Q: Two sequences to start from. The target, a bacterial phospholipid/glycerol acyltransferase domain-containing protein: MRTNYTRREEGEYNLFRTLFQKFVCTGLYATYCKTVFDLKIEGYREELKDKKFIVAGNHISAIDPFLVPHAIKKPVAFMAKKELFEGFWSRLYMDFLGAFAVDRDKLGVSTIKTALTIKNTNWTLGFFPQGTRQQKEEFSNITRGFATLAKATKCDILPVAIIGADEKSRHPFKSKIILKIGKLIPYSNNIDEMVDQWGDAISKLTGTKYTPRNKE
The starting binder, a nanobody: QVQLQESGGGLVQAGGSLRLSCAASERTDDIVQIGWFRQGPGKEREFAAAISLYIDDTYYADSVKGRFTISRDNDKNTVYLQMNSLKPDDTAVYYCAAAPYLYLNGLPRPERYSYWGQGTQVTVSS

Here is the predicted structure of the unmutated complex.
């Protein structure tokens, strides 16, 4: 049994895992959401096919990680909390999806090296900067991990806004789920600036209010 | 186990300069940040400067900003602290420290560092 999910090798992001994720995300989840929630993807651009970026979405539901790869048409290795790798079934599930473990308030060498490894594959790094699922008219407390990794990997940030997916408020056959793909945020040496640019992008796409981390 | 060795300390007149070195004796595969802390006579150990490996971010305490520069040698496991415009208040034992994690909140603090050097004395005379 694998016991360290903070380090993954390049060969783990092979054709089988790519096809498995595509089947789960597009074949199952996106198909279900298209039928039941009239799923719409807005803002996709063909130039994204050939670009390296970290995709960073707001997190409002358990299905968010499965909708994002479908929306951007790329396999995504999500950075997941270490706690999600502690149970046998959740560990097996996360392993098959290509997720890797991250601590919510610190980054270790293994996590940074795994991010650099994934950059050399056809997979995309994925992150939910809010750290927890939030469905509110305003948000704050954005973690710096995605921006720190964007700088370390020299990857731009692709914001993806997820709207209408909250489990408590969505109703089958009545509610609409929308994923809006924003403008690429260029990586820079200023981590806090990248965090605020992501927050502003999500705020614009969702209509929610962002309170910058440095002003709390 | 990572071992850190400081060098470059000594006696210098106010306004002078010193360059401290911190060499790691083994591979640094489990180190993401190296920093310098200092402890003056009768004072608590305080943060001076740090550099994050892999992302090349540098951090400075307000008391040394503009006077101290932290850097690293890409070909060696060595981090340098260039100290310019030294003041008598800079007199302290300077410790090199290494952290296995880059913490995503707050400034570097001693509790977050797992490996420490023996320290090197810097004395600034008036």
């Amino acid at each position: 049994m694998r016991t360290n999910y903070t380090r993954r090798e390049e060969g783990e992001y092979n054709l089988f895992r790519t096809l498995f994720q595509k089947f789960v995300c597009t074949g199952l989840y996106a198909t279900y959401c298209k039928t039941v929630f009239d799923l719409k993807i807005e803002g996709y651009r063909e130039e994204l096919k050939d670009k390296k970026f970290i995709v960073a979405g707001n997190h409002i539901s358990a299905i968010d990680p499965f909708l994002v790869p479908h929306a951007i048409k790329k396999p995504v290795a999500f950075m997941a909390k270490k706690e999600l790798f502690e149970g046998f079934w959740s560990r097996l599930y996360m392993d098959f999806l290509g997720a890797f473990a991250v601590d919510r308030d610190k980054l270790g060498v293994s996590t940074i090296k795994t991010a650099l490894t994934i950059k050399n594959t056809n997979w995309t790094l994925g992150f939910f900067p809010q750290g927890t699922r939030q469905q509110k008219e305003e948000f704050s407390n954005i973690t710096r991990g995605f921006a720190t990794l964007a700088k370390a990997t020299k990857c731009d940030i692709l914001p993806v806004a997820i709207i209408g997916a909250d489990e408590k408020s969505r109703h089958p056959f009545k509610s609409k789920i929308i994923l809006k793909i924003g403008k690429l945020i260029p990586y820079s040496n200023n981590i806090d600036e990248m965090v605020d640019q992501w927050g502003d992008a999500i705020s614009k796409l969702t209509g929610t209010k962002y309170t910058p981390r440095n002003k709390e | 186990q990572v071992q850190l060795q400081e060098s470059g300390g000594g006696l210098v007149q106010a306004g002078g300069s010193l360059r401290l070195s911190c060499a790691a004796s083994e591979r640094t595969d489990d180190i993401v940040q190296i920093g310098w802390f200092r402890q003056g006579p009768g004072k608590e150990r305080e943060f001076a400067a740090a550099i994050s490996l892999y992302i090349d971010d540098t951090y400075y305490a307000d008391s040394v900003k503009g006077r101290f520069t932290i850097s690293r040698d890409n070909d060696k496991n060595t981090v340098y602290l260039q100290m310019n415009s030294l003041k008598p208040d800079d007199t302290a034992v300077y410790y090199c420290a290494a952290a296995p994690y880059l913490y995503l909140n707050g400034l570097p603090r001693p509790e977050r560092y797992s490996y420490w050097g023996q320290g090197t004395q810097v004395t600034v005379s008036s």
Where on the target does it sit?

A: On a patch made of the loop from Arg104 to Gly108, helix residues Val109, Ile112, Lys113, Arg144, Gly145, Thr148, Lys151, Ala152 and Ile191, and Arg213 in another loop. It is a greasy strip edged with positive charge. All three CDRs contribute, and numbering simply runs along each chain. Structures and binding effects alike are computed, not measured, and could be wrong.

Q: The first mutant carries four substitutions: tyrosine 54 to arginine, isoleucine 55 to glutamine, aspartate 57 to glutamate and tyrosine 103 to serine. What happens?

A: In the starting design, the binder's Tyr54 lies against the target's Val109 and Ile112, and Ile55 against Thr148, Lys151 and Ala152, with a backbone hydrogen bond to Lys151. Asp57 forms a salt bridge with Lys151, and Tyr103 covers Lys106. The mutant scores far below the start, and the model finds no placement it trusts. Three of the substitutions swap greasy or aromatic surface for polar groups, which probably hurts here, but the four can't be separated.

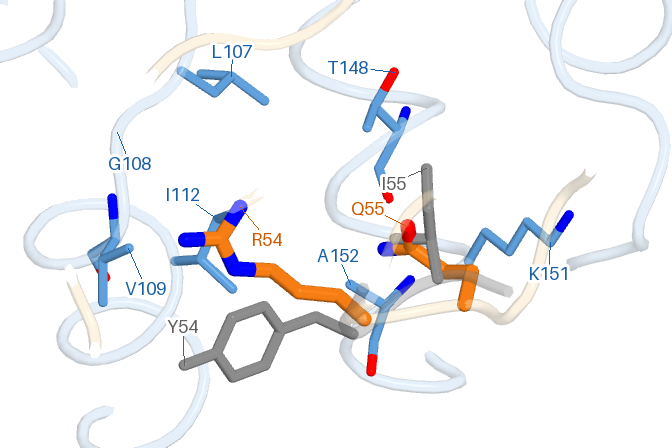
Tyrosine 54 to arginine and isoleucine 55 to glutamine, laid onto the earlier pose near Val109, Ile112, Thr148 and Lys151, with old side chains gray, new ones orange and target residues blue. Each close-up shows one of several predicted models, with close polar atoms joined by dashes; the text counts only contacts that most of the models share.

Q: The starting design is still the working design. Now take tyrosine 54 to phenylalanine, aspartate 57 to serine and proline 100 to arginine.

A: Tyr54 and Asp57 have the contacts just described, while Pro100 only grazes Leu107, Gly108 and Val109. Computed binding stays about level, so nothing is carried forward. Phe54 keeps Val109 and Ile112 and adds Lys113. Ser57 replaces the salt bridge with a hydrogen bond to Lys151, and Arg100 still only grazes the loop. Elsewhere, Leu104 loses its packing on Lys106. Phenylalanine presumably works because it keeps the aromatic ring.

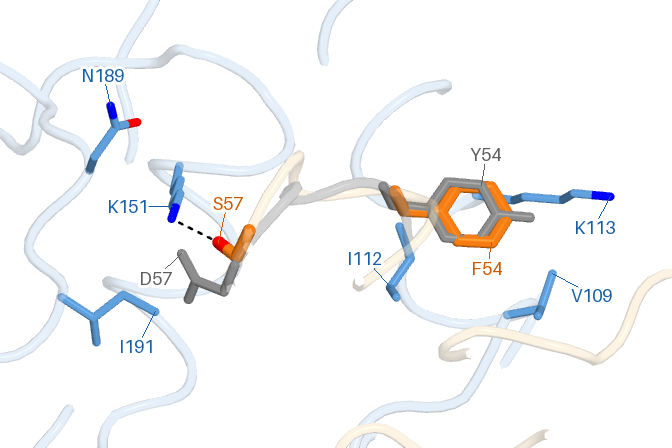
Tyrosine 54 to phenylalanine and aspartate 57 to serine, near target residues Val109, Ile112, Lys113 and Lys151.

Q: From the same working design, isoleucine 55 to phenylalanine, tyrosine 101 to phenylalanine and leucine 102 to phenylalanine?

A: Ile55 sits on Thr148, Lys151 and Ala152, Tyr101 packs against Lys106 and Gly108, and Leu102 pairs with Leu107, backbone to backbone. This mutant is expected to reduce affinity, and its pose is unreliable. One possibility is that the larger ring at 55 fits poorly, though the trial doesn't isolate it. The working design stands.

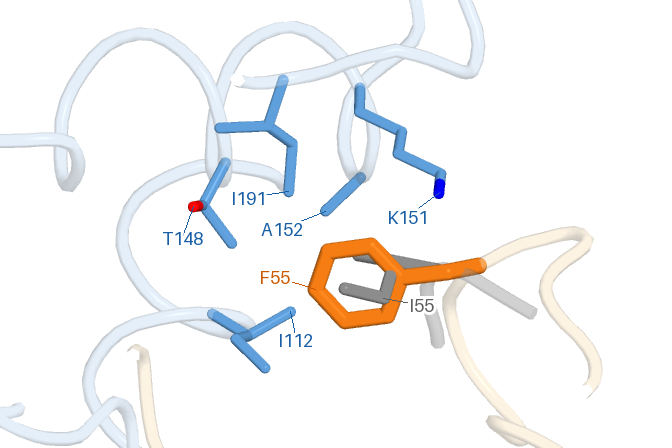
Isoleucine 55 to phenylalanine, near target residues Thr148, Lys151 and Ala152.

Q: And isoleucine 55 to alanine, aspartate 57 to threonine and leucine 102 to phenylalanine together?

A: The residues being replaced are the one on Thr148, Lys151 and Ala152, the salt-bridge partner of Lys151, and the backbone partner of Leu107. Computed binding falls a long way, again without a dependable pose. Alanine offers much less greasy surface than isoleucine, a plausible part of the loss, but the blame can't be divided. The mutant is dropped.

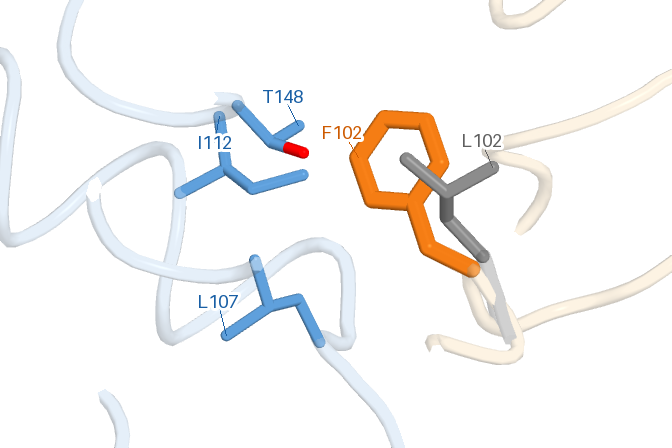
Leucine 102 to phenylalanine, near target residues Leu107, Ile112 and Thr148.

Q: Next, a single substitution in the working design: tyrosine 101 to tryptophan.

A: Tyr101 rests on Lys106 and Gly108. The mutant scores about the same, so the tyrosine stays. Trp101 holds the same two residues, Val32 gains Ile112, and Leu104 loses Lys106. One large aromatic seems able to stand in for another here.

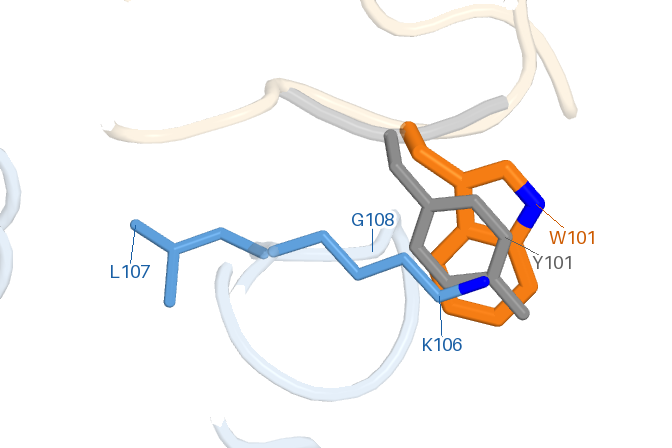
Tyrosine 101 to tryptophan, near target residues Lys106, Leu107 and Gly108.

Q: Another single substitution: asparagine 105 to glutamate.

A: The binder's Asn105 makes only marginal contact with the target's Asp105 and Arg213. The mutant scores above the working design and replaces it. Glu105 forms a salt bridge with Arg213 and packs against Arg144, while Leu104 loses Lys106. A negative charge between two arginines is the likely reason, and since nothing else changes, the predicted gain belongs to this substitution.

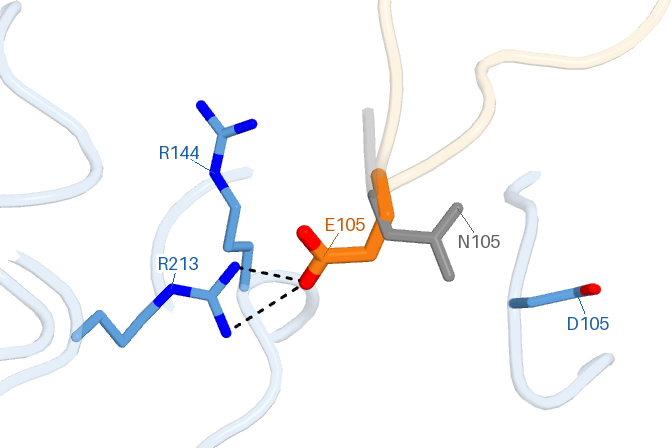
Asparagine 105 to glutamate, near target residues Asp105, Arg144 and Arg213.

Q: With Glu105 in place, try aspartate 29 to leucine, aspartate 30 to leucine, tyrosine 54 to glutamine and tyrosine 103 to tryptophan.

A: Asp29 packs on Lys113 and forms a salt bridge with it, Asp30 grazes Val109, Tyr54 now packs on Ile112, and Tyr103 covers Lys106. Computed binding goes down, and no pose can be trusted. Removing two negative charges near a lysine may contribute, as may the loss of the aromatic at 54. The Glu105 design remains the working design.

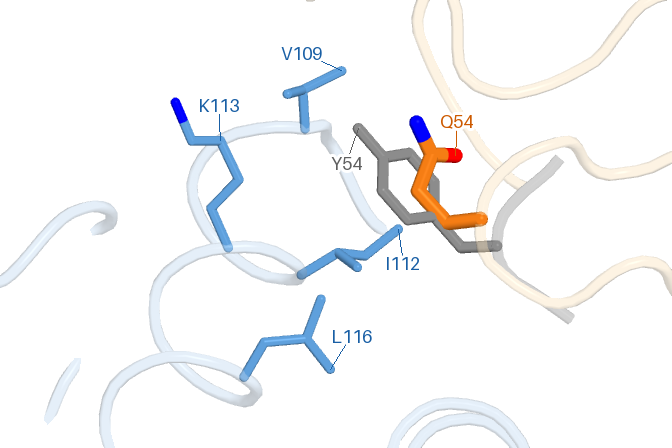
Tyrosine 54 to glutamine, near target residues Val109, Ile112 and Lys113.

Q: What about tyrosine 54 to lysine alone?

A: Tyr54 packs on Ile112. The mutant scores below the working design and is set aside. Lys54 still reaches Ile112 and Val32 gains Gly108, but Asp29 loses its salt bridge with Lys113. Adding positive charge to an already positive area is the likely fault.

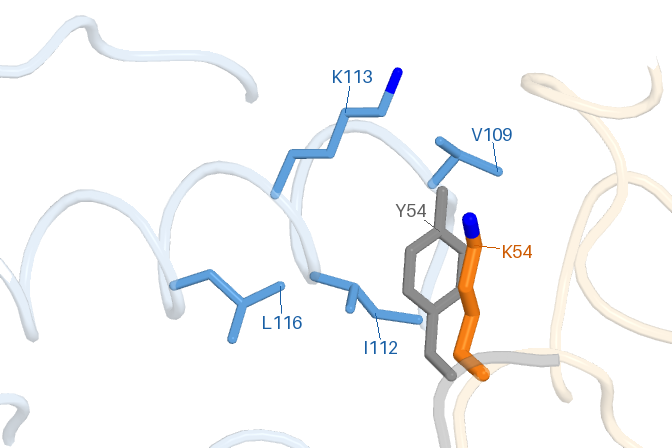
Tyrosine 54 to lysine, near target residues Val109, Ile112 and Lys113.

Q: And aspartate 57 to serine alone?

A: Asp57 holds Lys151 by a salt bridge. The score barely moves, so aspartate is kept. Ser57 makes a hydrogen bond to Lys151 instead, and a polar partner appears to be enough.

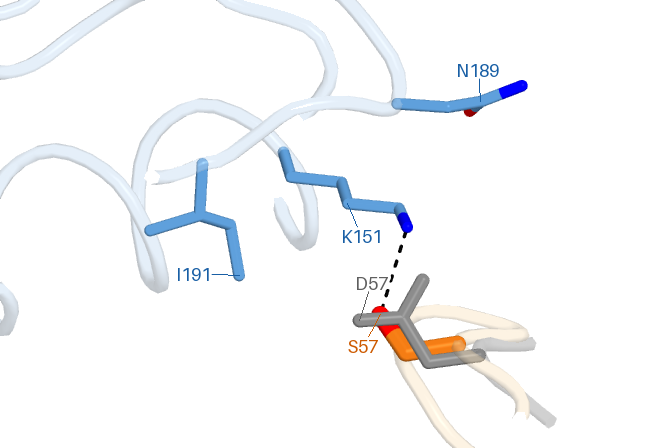
Aspartate 57 to serine, near target residues Lys151, Asn189 and Ile191.

Q: Now isoleucine 31 to methionine, tyrosine 101 to phenylalanine, leucine 102 to asparagine and leucine 104 to tyrosine.

A: Ile31 grazes Val109, Tyr101 packs on Lys106 and Gly108, and Leu102 pairs with the backbone of Leu107. Leu104 packs on Asp105, Leu107 and Gly145, with backbone hydrogen bonds to Asp105 and Arg144. The mutant is expected to reduce affinity, and the working design stays.

The whole pose shifts. Phe101 moves to Leu107 and Thr148, Asn102 has no steady contact, and Tyr104 keeps only a backbone hydrogen bond, to Arg213. Asp29 turns from Lys113 to Gly108 and Val109, Tyr54 leaves Ile112, and Glu105 loses Arg213. Replacing two greasy leucines with more polar residues may unsettle the loop, though the four substitutions act together.

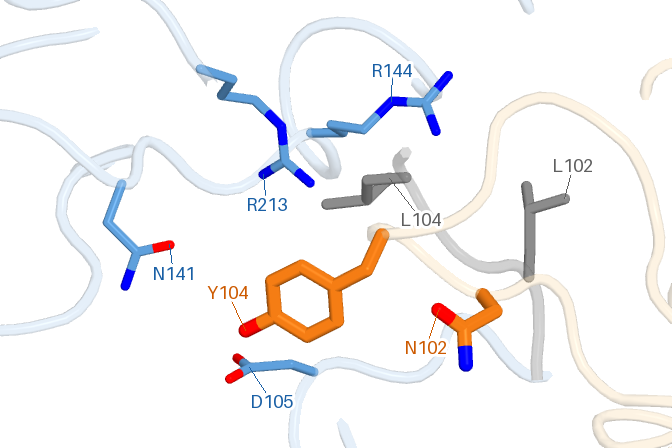
Leucine 104 to tyrosine and leucine 102 to asparagine, with the old binder laid onto the new pose, near target residues Asp105, Arg144 and Arg213.

Q: Isoleucine 31 to phenylalanine, aspartate 57 to glycine, tyrosine 101 to phenylalanine and tyrosine 103 to phenylalanine?

A: Ile31 grazes Val109, Asp57 bridges to Lys151, Tyr101 lies on Lys106 and Gly108, and Tyr103 on Lys106. Computed binding drops sharply, with no reliable pose, so the mutant goes no further. Glycine has no side chain to offer Lys151, which may matter, but the combination hides each share.

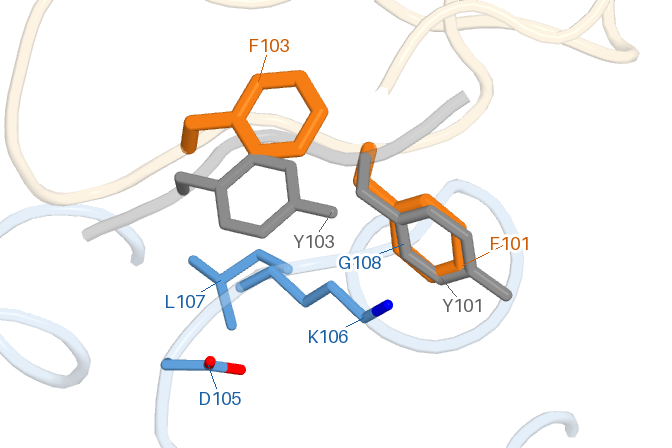
Tyrosines 101 and 103 to phenylalanine, near target residues Asp105, Lys106, Leu107 and Gly108.

Q: Then aspartate 30 to tyrosine, valine 32 to isoleucine and tyrosine 101 to tryptophan.

A: Asp30 grazes Val109, Val32 packs on it, and Tyr101 covers Lys106 and Gly108. This mutant is expected to enhance affinity and becomes the working design. Ile32 now spans Gly108, Val109 and Ile112, and Trp101 adds Leu107. Tyr30 still only grazes Val109, and Asp29 loses its salt bridge with Lys113. Extra greasy surface probably helps, but the gain belongs to the trio, since tryptophan 101 alone made little difference earlier.

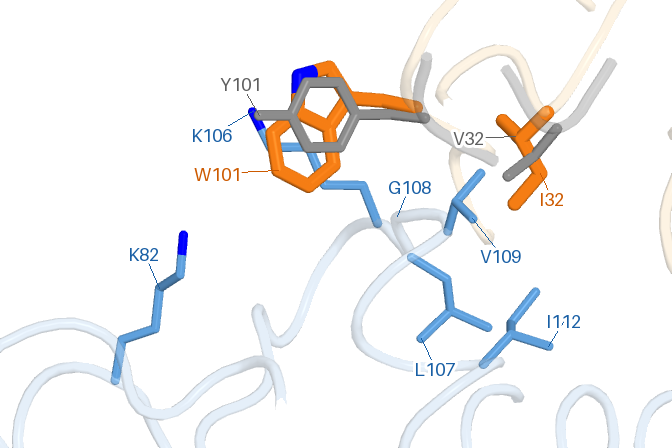
Valine 32 to isoleucine and tyrosine 101 to tryptophan, near target residues Lys106, Leu107, Gly108, Val109 and Ile112.

Q: In that new working design, tyrosine 103 to glutamate alone?

A: Tyr103 packs on Lys106. The mutant scores far below the working design and is rejected. Glu103 ends up close to the target's Asp105, and like charges repel, the probable cause. New contacts elsewhere, including a salt bridge from the binder's Arg112 to Asp105, don't make up for it in the prediction.

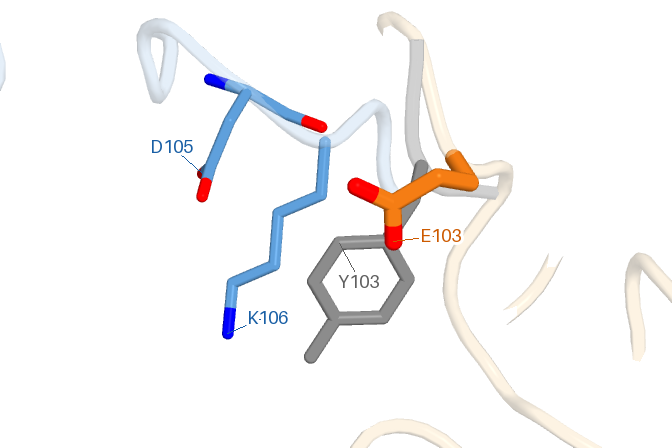
Tyrosine 103 to glutamate, near target residues Asp105 and Lys106.

Q: Tyrosine 30 to arginine, tyrosine 54 to lysine, leucine 102 to alanine and tyrosine 103 to serine?

A: Tyr30 grazes Val109, Tyr54 packs on Val109 and Ile112, Leu102 pairs with Leu107 through the backbone, and Tyr103 covers Lys106. Computed binding falls steeply, and the pose is not dependable. Lysine 54 also scored lower on its own, so added positive charge may be part of the problem. The working design is unchanged.

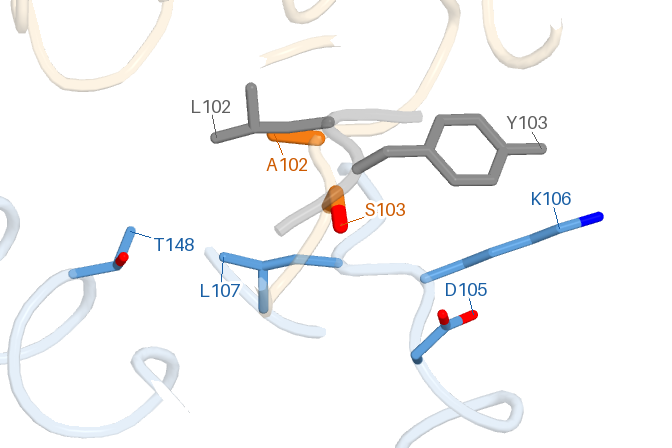
Leucine 102 to alanine and tyrosine 103 to serine, near target residues Asp105, Lys106, Leu107 and Thr148.

Q: Aspartate 57 to serine, proline 100 to arginine, leucine 102 to phenylalanine and tyrosine 113 to phenylalanine?

A: Asp57 bridges to Lys151, Pro100 grazes Leu107, Gly108 and Val109, Leu102 pairs with Leu107's backbone, and Tyr113 has no steady contact. The mutant scores above the working design and takes its place. Phe102 keeps the backbone pairing and adds packing on Thr148. Ser57 hydrogen-bonds to Lys151, Arg100 still only grazes the loop, and Phe113 touches nothing steadily. Ile55 shifts from Lys151 and Ala152 to Ile112 and Thr148. The larger ring at 102 may help, but the four substitutions share the credit.

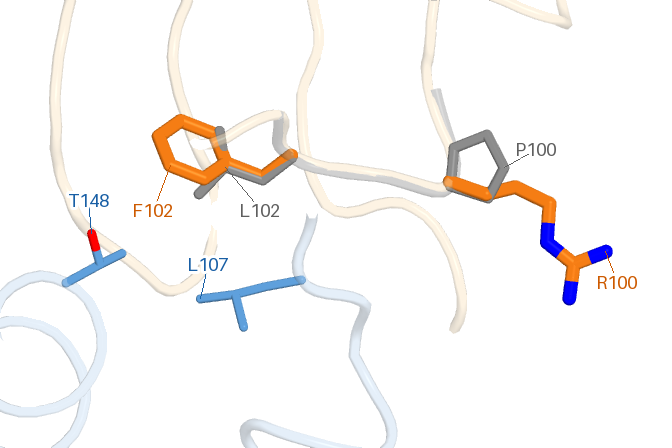
Leucine 102 to phenylalanine and proline 100 to arginine, near target residues Leu107 and Thr148.

Q: So which design is best overall?

A: That last mutant. It is predicted to bind far better than the start, with moderate confidence in its interface. Its sequence: QVQLQESGGGLVQAGGSLRLSCAASERTDYIIQIGWFRQGPGKEREFAAAISLYIDSTYYADSVKGRFTISRDNDKNTVYLQMNSLKPDDTAVYYCAAARWFYLEGLPRPERFSYWGQGTQVTVSS

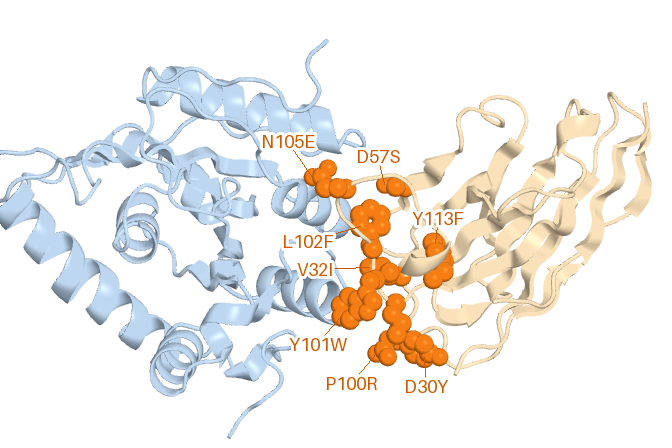
The whole final complex, with the target pale blue, the binder pale orange and the side chains that differ from the start shown as orange spheres.

Q: What does this target want from a binder?

A: The predictions favor a greasy, aromatic center with acid at the right edge. The clearest lesson is position 105, where glutamate meets Arg144 and Arg213. Position 54 favors an aromatic over Val109 and Ile112; lysine there scores lower even alone. Position 103 favors tyrosine on Lys106, and glutamate is best avoided so close to Asp105.

Position 101 accepts tyrosine or tryptophan against Lys106 and Gly108. Position 57 needs only a polar partner for Lys151, and aspartate or serine will do. Isoleucine looks suitable at 32 and 55, and leucine at 104, where both side chain and backbone engage the target. Phenylalanine at 102 appears in the best design but also in two poorer combinations, so its value seems to depend on its neighbors. The salt bridge from Asp29 to Lys113 looks dispensable, as the best design lacks it.